A tryptophan, set among the alanines and charged side chains of a long helix, marks this site on a DUF433 domain-containing protein from a Vulcanimicrobiota bacterium. A second helical face and a histidine-bearing loop complete the surface. The starting design was a three-helix minibinder of 69 residues.

Target sequence: MQIDLRSEDELTLERARRALGTEGDSETGRALLALFARISAAIDQGSVVSFLPGDDPRAVDAVPEITSAIRPESRYRFLVHVPHQWRKQLSIKGHRITAGQLVASMEANDWTIDEAASQFELDPLAVAEALDYVARNRSLVDAEAAEDWRRAEPRITHRAPAHR

Starting binder: SKREELIEKAYDILDKYEENGGEVDEELAEEMKELNREILKLMDKEGEFEGELSRLFNKVIWIVLKAIQ

A model of the two together, with the target as the first chain:
Amino acid sequence: MQIDLRSEDELTLERARRALGTEGDSETGRALLALFARISAAIDQGSVVSFLPGDDPRAVDAVPEITSAIRPESRYRFLVHVPHQWRKQLSIKGHRITAGQLVASMEANDWTIDEAASQFELDPLAVAEALDYVARNRSLVDAEAAEDWRRAEPRITHRAPAHR
Amino acid sequence: SKREELIEKAYDILDKYEENGGEVDEELAEEMKELNREILKLMDKEGEFEGELSRLFNKVIWIVLKAIQ
Repeated sequence: MQIDLRSEDELTLERARRALGTEGDSETGRALLALFARISAAIDQGSVVSFLPGDDPRAVDAVPEITSAIRPESRYRFLVHVPHQWRKQLSIKGHRITAGQLVASMEANDWTIDEAASQFELDPLAVAEALDYVARNRSLVDAEAAEDWRRAEPRITHRAPAHR
Repeated sequence: SKREELIEKAYDILDKYEENGGEVDEELAEEMKELNREILKLMDKEGEFEGELSRLFNKVIWIVLKAIQ
């Protein structure tokens, strides 16, 4: 597999090479992947990313952007990640529907937040969080909907005629 | 069962969609919307996160969303 880099990426790669003490692009890339894997594993175990300026623990600077990029559910009270072979989008906590499915139903039926909450017996805040999540992650949600479509294709493209 | 009933309805609606040459009139759109509501509620109730019902839901909802643009 080859990865194309932009010119600003080359500067970042050179900085990583110097900081990590690696030689050449391949070793630097592997070291960056290993670093990301360690950070991701720690976040998966419940850690958050924070900066501690100097030796003063009271000045801890939480950097929620990094933790949220790896565990998006940490931003939300009513959305959770449910383990899946390929689907990464969040689902409604306590329910077996994805944020994307709920929002798609709202769009198709032109439901308000309160109407959707009533339909599925949800807290209106859960519906609001699903809307925010889908808006922030539209590309992911759309890609996963297309994948669902593709995986359903064999049963839909050939079905014995009931009659005609 | 309710599951088998909804799966059958989904295939019947998709057959109608194909027989119409991929066109969705207002009556068919309303049938699809009602079916999708029932399917999603059953998926939630029975805990089906992945499976045939989920894939049929996504197929039908995509057709509806394209039709109302």

All structures and binding effects here were computed, not measured, and may be mistaken. Each variant was built on, and compared with, the best design so far, called the incumbent. Substitutions were always in the binder.

## Variant 1

Phe49 to Ser was paired with Arg55 to Ala. Phe49, in a loop, had lain against target residues including His84, Arg87 and Arg96, while Arg55 on helix 3 met the target's Arg151 and Ala152. The modelled interface improved greatly, and this became the incumbent.

The binder repositioned: Ser49 made no lasting contact, Ala55 settled against the target's Trp149, and Ser54 hydrogen-bonded to the target's Asp148. Removing a long cation beside an arginine may have let helix 3 seat better, though the loop substitution could also be responsible.

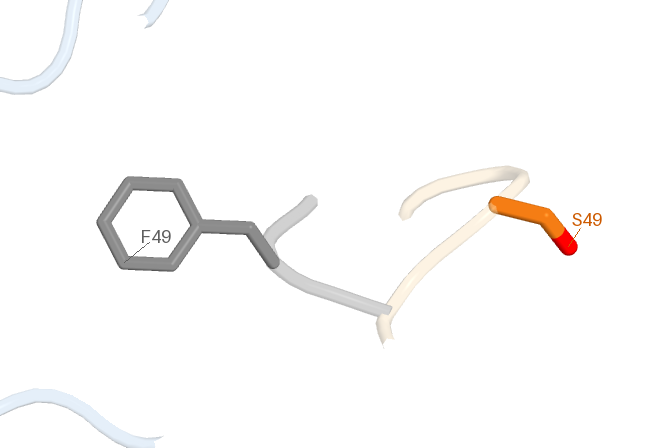
Phe49 to Ser, with the old binder overlaid on the new pose, old side chain gray and new orange; target residues, blue in close-ups, are too distant to appear. In every panel, a dashed line is a polar contact in that particular model; the discussion ignores those that don't recur across predictions.

## Variant 2

Asp15 to Asn accompanied Leu40 to Ser. Asp15 had formed a salt bridge with the target's Arg159, and Leu40 on helix 2 had nestled among its Ile97, Gln101 and Phe120. Predicted binding weakened sharply.

No reliable placement emerged. Serine probably left the hydrophobic patch unfilled, although the loss of charge may have contributed.

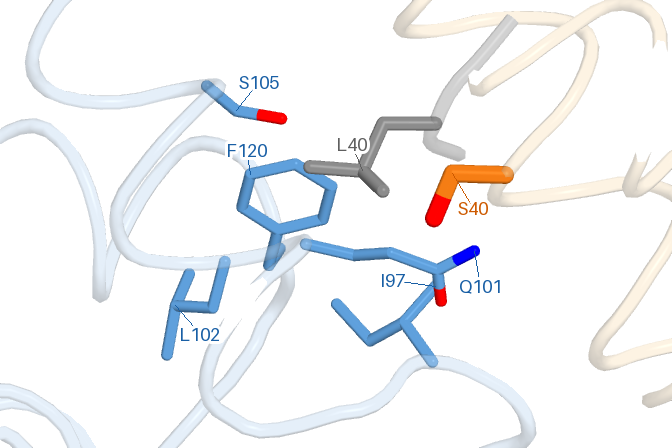
Leu40 to Ser, with target Ile97, Gln101, Leu102, Ser105 and Phe120.

## Variant 3

Leu40 to Tyr came with Phe57 to Leu, on helix 3. Both original residues had touched the target's Gln101, and Leu40 also met Ile97 and Phe120. The modelled interface deteriorated severely.

The binder could not be placed with confidence. Tyrosine may have been too bulky for leucine's niche, or the smaller residue at 57 may have removed needed support.

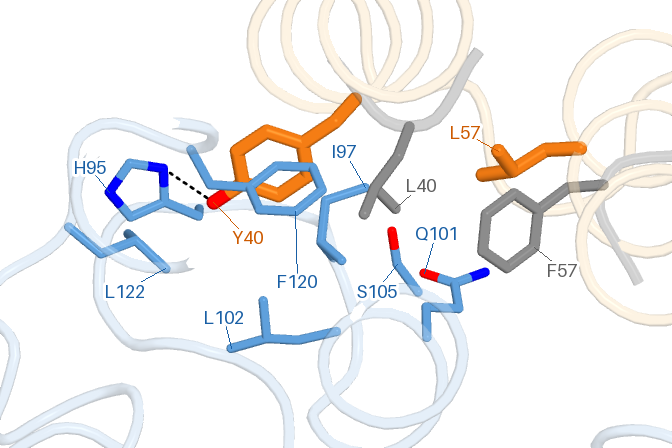
Leu40 to Tyr and Phe57 to Leu, with target residues including Ile97, Gln101 and Phe120.

## Variant 4

Met43 to Trp and Ile68 to Leu altered two marginal contacts. Met43 had grazed the target's Arg96, Ile97 and Gln101, and Ile68 its Glu107 and Ala108. The pair was predicted to weaken binding.

Trp43 rested on Gln101, and Leu68 stayed peripheral. Although binder Glu48 and Asn58 added hydrogen bonds, the design lost ground, which the contacts did not explain.

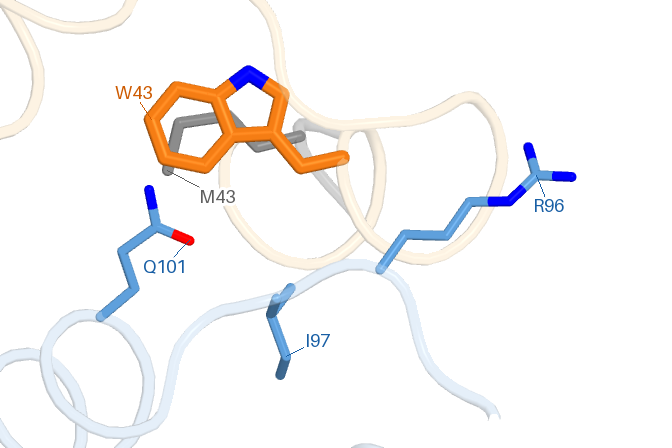
Met43 to Trp, with target Arg96, Ile97 and Gln101.

## Variant 5

Tyr11 to Ala was combined with Lys59 to Leu. Tyr11 on helix 1 had leaned on the target's Ile156 and Arg159, and Lys59 on its Trp149. The modelled interface was essentially unchanged, so the incumbent stayed.

Ala11 still reached Arg159, and Leu59 kept the Trp149 contact, suggesting that lysine had served through its hydrocarbon stem. The binder's Asp15 lost its salt bridge without evident cost.

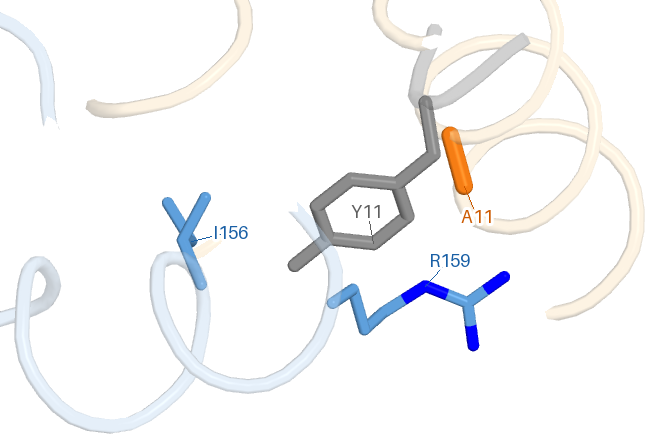
Tyr11 to Ala, with target Ile156 and Arg159.

## Variant 6

Asp44 to Tyr was made alongside Val64 to Ile. Asp44 on helix 2 had hydrogen-bonded to the target's His95 and Arg96 backbone while touching Ile97, and Val64 had met the target's Ala108. A large weakening of binding was predicted.

The complex had no dependable pose. A bulky ring probably could not replace a compact carboxylate against the loop, though the larger residue at 64 was also suspect.

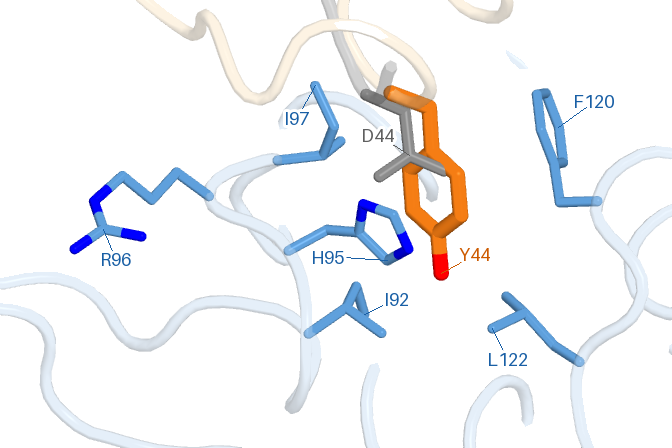
Asp44 to Tyr, with target residues including His95, Arg96 and Ile97.

## Variant 7

Ile61 to Ser and Leu65 to Ile both lay on helix 3. Ile61 had contacted the target's Ala104 and Ala108, and Leu65 its Glu107 and Ala108. The modelled interface improved, giving a new incumbent.

Ser61 only brushed the alanines, while Ile65 kept leucine's partners. On helix 2, Asn36 and Arg37 gained hydrogen bonds to the target's Asn109, and Asn36 also met Ser105. Reshaping helix 3 may have let its neighbour engage more closely.

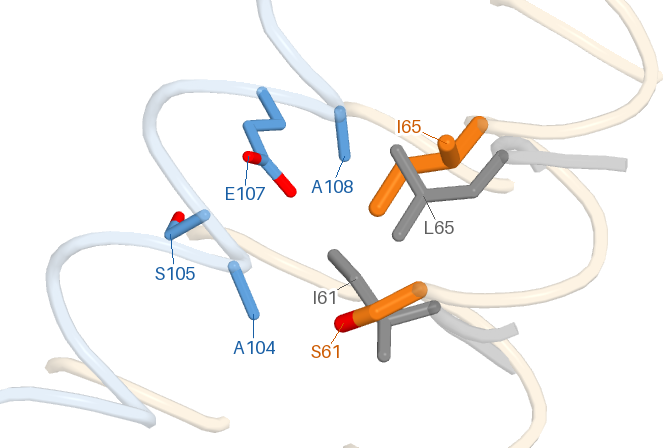
Leu65 to Ile and Ile61 to Ser, with target Ala104, Ser105, Glu107 and Ala108.

## Variant 8

Tyr11 to Thr was joined by Glu46 to Val. Tyr11 had rested against the target's Ile156 and Arg159, and the Glu46 backbone had hydrogen-bonded to its Arg96. Predicted binding held about level, and neither substitution was kept.

Both new residues made only faint contact. Binder Glu4 and Ile7 engaged Arg159 instead, perhaps compensating, although Arg3 brought a like charge near it.

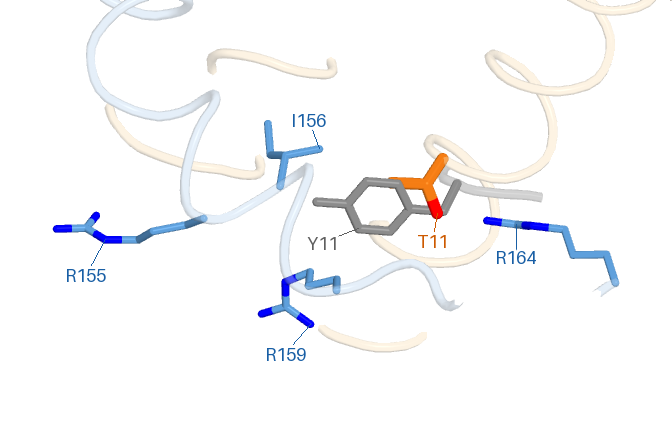
Tyr11 to Thr, with target Arg155, Ile156, Arg159 and Arg164.

## Variant 9

Ser54 to Ala went with Val64 to Phe. Ser54 had hydrogen-bonded to the target's Asp148, and Val64 had sat against its Ala108. The modelled interface deteriorated markedly.

Ala54 lost that bond and merely skimmed the target's Gln101, while Phe64 remained on Ala108. The missing hydroxyl, crowding by the ring, or both could have been responsible.

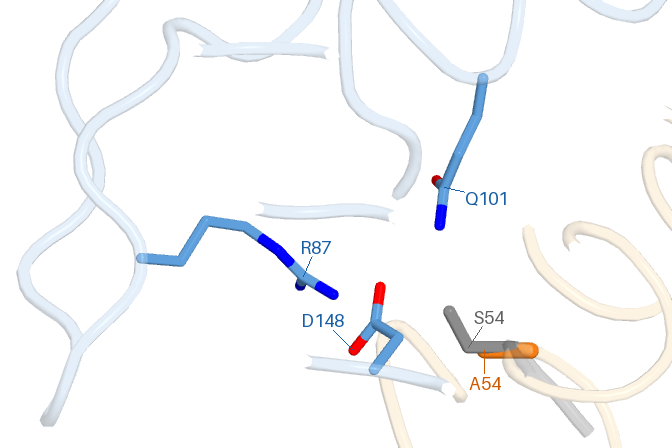
Ser54 to Ala, with target Arg87, Gln101 and Asp148.

## Variant 10

Asp44 to Met was paired with Glu52 to Asp. Asp44 had hydrogen-bonded to the target's His95 and Arg96 backbone, whereas Glu52 had hardly reached its Ala152, Arg155 and Ile156. These substitutions were predicted to weaken binding.

Met44 lay against His95, Ile97, Phe120 and Leu122 without the hydrogen bonds, and binder Lys45 lost its backbone bond to Arg96. Asp52 gained a salt bridge with Arg155. Neither that nor hydrophobic contact seemed to replace polar attachment to the loop.

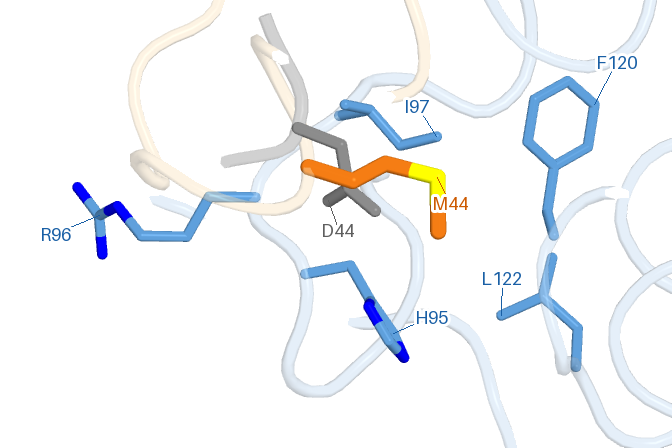
Asp44 to Met, with target His95, Arg96, Ile97, Phe120 and Leu122.

## Variant 11

Met43 to Leu accompanied Ser61 to Asp. Met43 had been at the fringe of the target's Arg96, Ile97 and Gln101, and Ser61 had brushed its Ala104 and Ala108. The modelled interface deteriorated.

Leu43 stayed marginal, Asp61 pressed against Ala104, and binder Ser54 lost its bond to the target's Asp148. A carboxylate may have been poorly suited to an alanine surface near the target's Glu107.

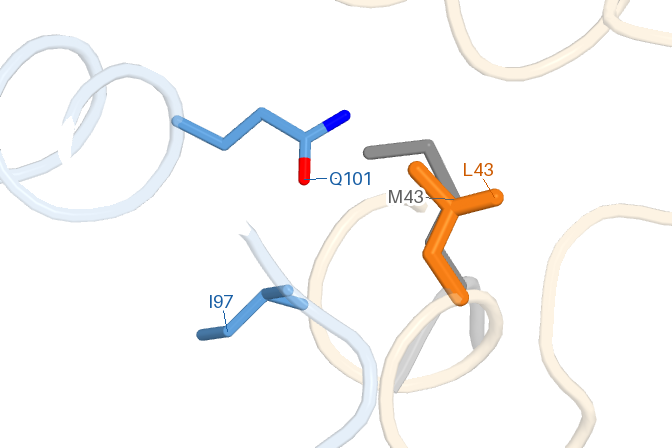
Met43 to Leu, with target Ile97 and Gln101.

## Variant 12

Ala55 to Lys was combined with Ile65 to Leu, a reversion. Ala55 had touched the target's Trp149, and Ile65 its Glu107 and Ala108. Binding was predicted to weaken substantially.

Lys55 met the target's Arg151 and Ala152 instead of Trp149, as the original arginine had, and Leu65 lost Ala108. The echo suggested that long cations fitted position 55 badly, although the reversion shared suspicion.

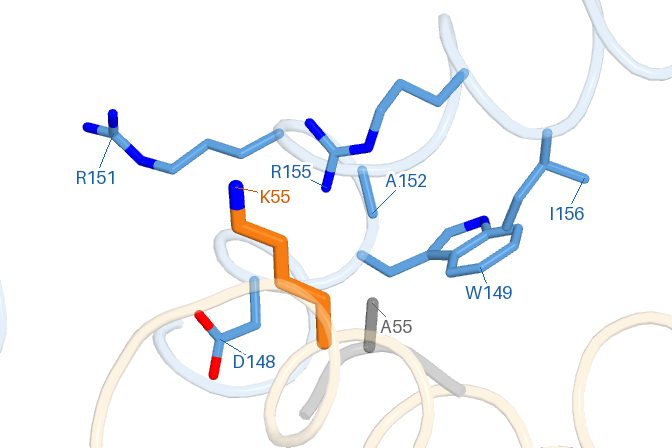
Ala55 to Lys, with target residues including Trp149, Arg151 and Ala152.

## Variant 13

Tyr11 to Glu came with Lys33 to Leu. Tyr11 had contacted the target's Ile156 and Arg159, while Lys33 on helix 2 had scarcely reached its Ala108 and Asn109. Together they were predicted to weaken binding.

Glu11 made only slight contact and no salt bridge. Leu33 lay against Ala108 and Asn109, and binder Asn36 lost contact with the target's Ser105. Leucine may have disturbed this polar cluster, though glutamate could have carried its own cost.

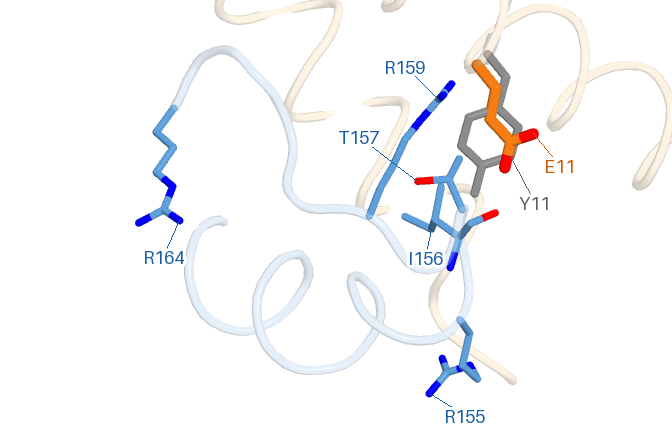
Tyr11 to Glu, with target residues including Ile156 and Arg159.

## Variant 14

Tyr11 to Phe was made with Ile68 to Pro. Tyr11 had lain on the target's Ile156 and Arg159, and Ile68 had grazed its Glu107 and Ala108. The modelled interface showed no clear change, leaving the incumbent in place.

Phe11 retained both partners, and Pro68 had no persistent contact. Neither the tyrosine hydroxyl nor the near-terminal isoleucine appeared necessary.

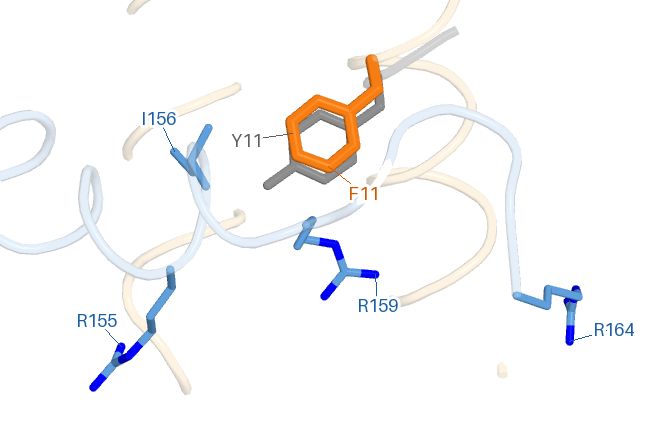
Tyr11 to Phe, with target Arg155, Ile156, Arg159 and Arg164.

## Variant 15

Glu50 to Asn accompanied Ser61 to Tyr. Glu50, in the loop, had lightly touched the target's Arg155, and Ser61 its Ala104 and Ala108. Predicted binding stayed much the same, and the incumbent remained.

The Asn50 backbone hydrogen-bonded to Arg155, while Tyr61 met Ala104 and bonded to the target's Glu107. Binder Asn36, however, lost its hold on the target's Ser105 and Asn109, so gains and losses may have cancelled.

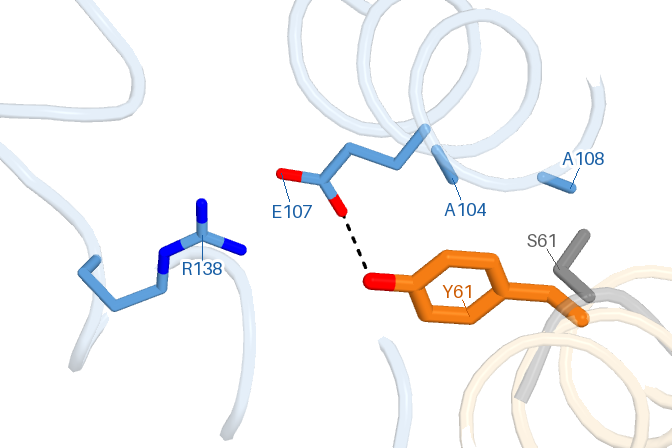
Ser61 to Tyr, with target Ala104, Glu107, Ala108 and Arg138.

## Variant 16

Lys33 to Gln was paired with Ala55 to Pro. Lys33 had hovered near the target's Ala108 and Asn109, and Ala55 had rested on its Trp149. The pair was predicted to strengthen binding and became the incumbent.

Gln33 hydrogen-bonded to the Ala108 backbone, and Pro55 fitted against the target's Asp148, Trp149 and Ala152. Proline's compact ring probably suited that surface, and the early turn of a helix can tolerate it. Either substitution could have supplied the gain.

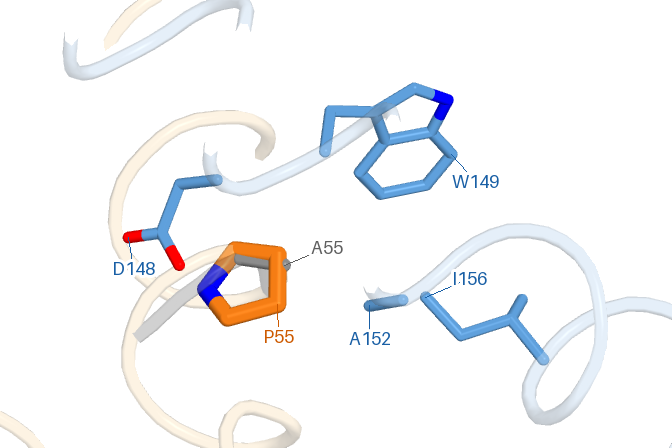
Ala55 to Pro, with target Asp148, Trp149, Ala152 and Ile156.

## Variant 17

Gln33 to Lys, a reversion, went with Asn36 to Asp. Gln33 had bonded to the target's Ala108 backbone, and Asn36 to its Ser105 and Asn109. The modelled interface deteriorated.

Lys33 lost the backbone bond, while Asp36 kept asparagine's contacts. This pointed toward a role for glutamine, although the added negative charge at 36 may also have mattered.

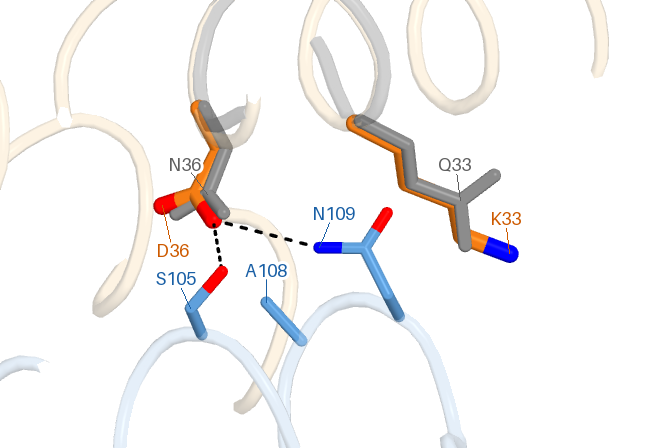
Asn36 to Asp and Gln33 to Lys, with target Ser105, Ala108 and Asn109.

## What the predictions favored

Variant 16 was the best overall, with a confidently modelled interface that was greatly improved over the start. It carried Lys33 to Gln, Phe49 to Ser, Arg55 to Pro, Ile61 to Ser and Leu65 to Ile.

Final binder: SKREELIEKAYDILDKYEENGGEVDEELAEEMQELNREILKLMDKEGESEGELSPLFNKVSWIVIKAIQ

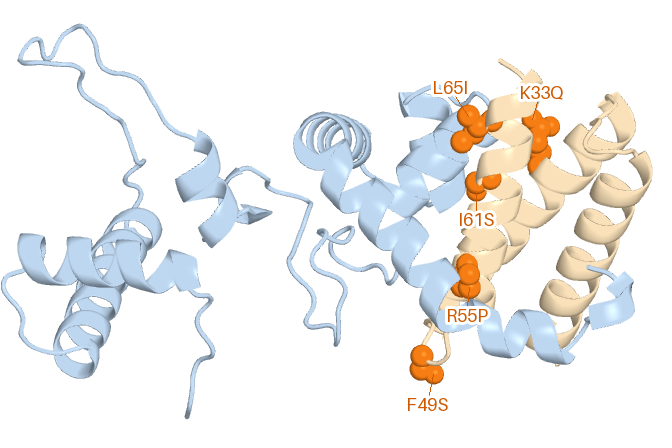
The final complex, with the target pale blue, the binder pale orange and side chains differing from the start as orange spheres.

Every variant paired two substitutions, so preferences at single positions remained inferences. On binder helix 2, the predictions favored a mid-sized hydrophobe, Leu40, against the target's Ile97 and Phe120, and a short hydrogen-bonding residue, Asp44, at its His95 and Arg96 backbone. Polar Gln33, Asn36 and Arg37 suited the target's Ser105, Ala108 backbone and Asn109.

On helix 3, they favored compact, uncharged Pro55 and the hydrocarbon stem of residue 59 against the target's Trp149, with Ser54 and Asn58 bonding to its Asp148. Phe57, Ser61, Val64 and Ile65 faced the target helix running from Gln101 to Ala108. Binder position 11 tolerated varied neutral residues, and the loop did not need Phe49.

The features to avoid, judged by the designs predicted to bind more weakly, were a long cation at 55, a small polar or bulky aromatic residue at 40, loss of the hydrogen-bonding group at 44 or 54, aspartate at 61, and anything larger than valine at 64.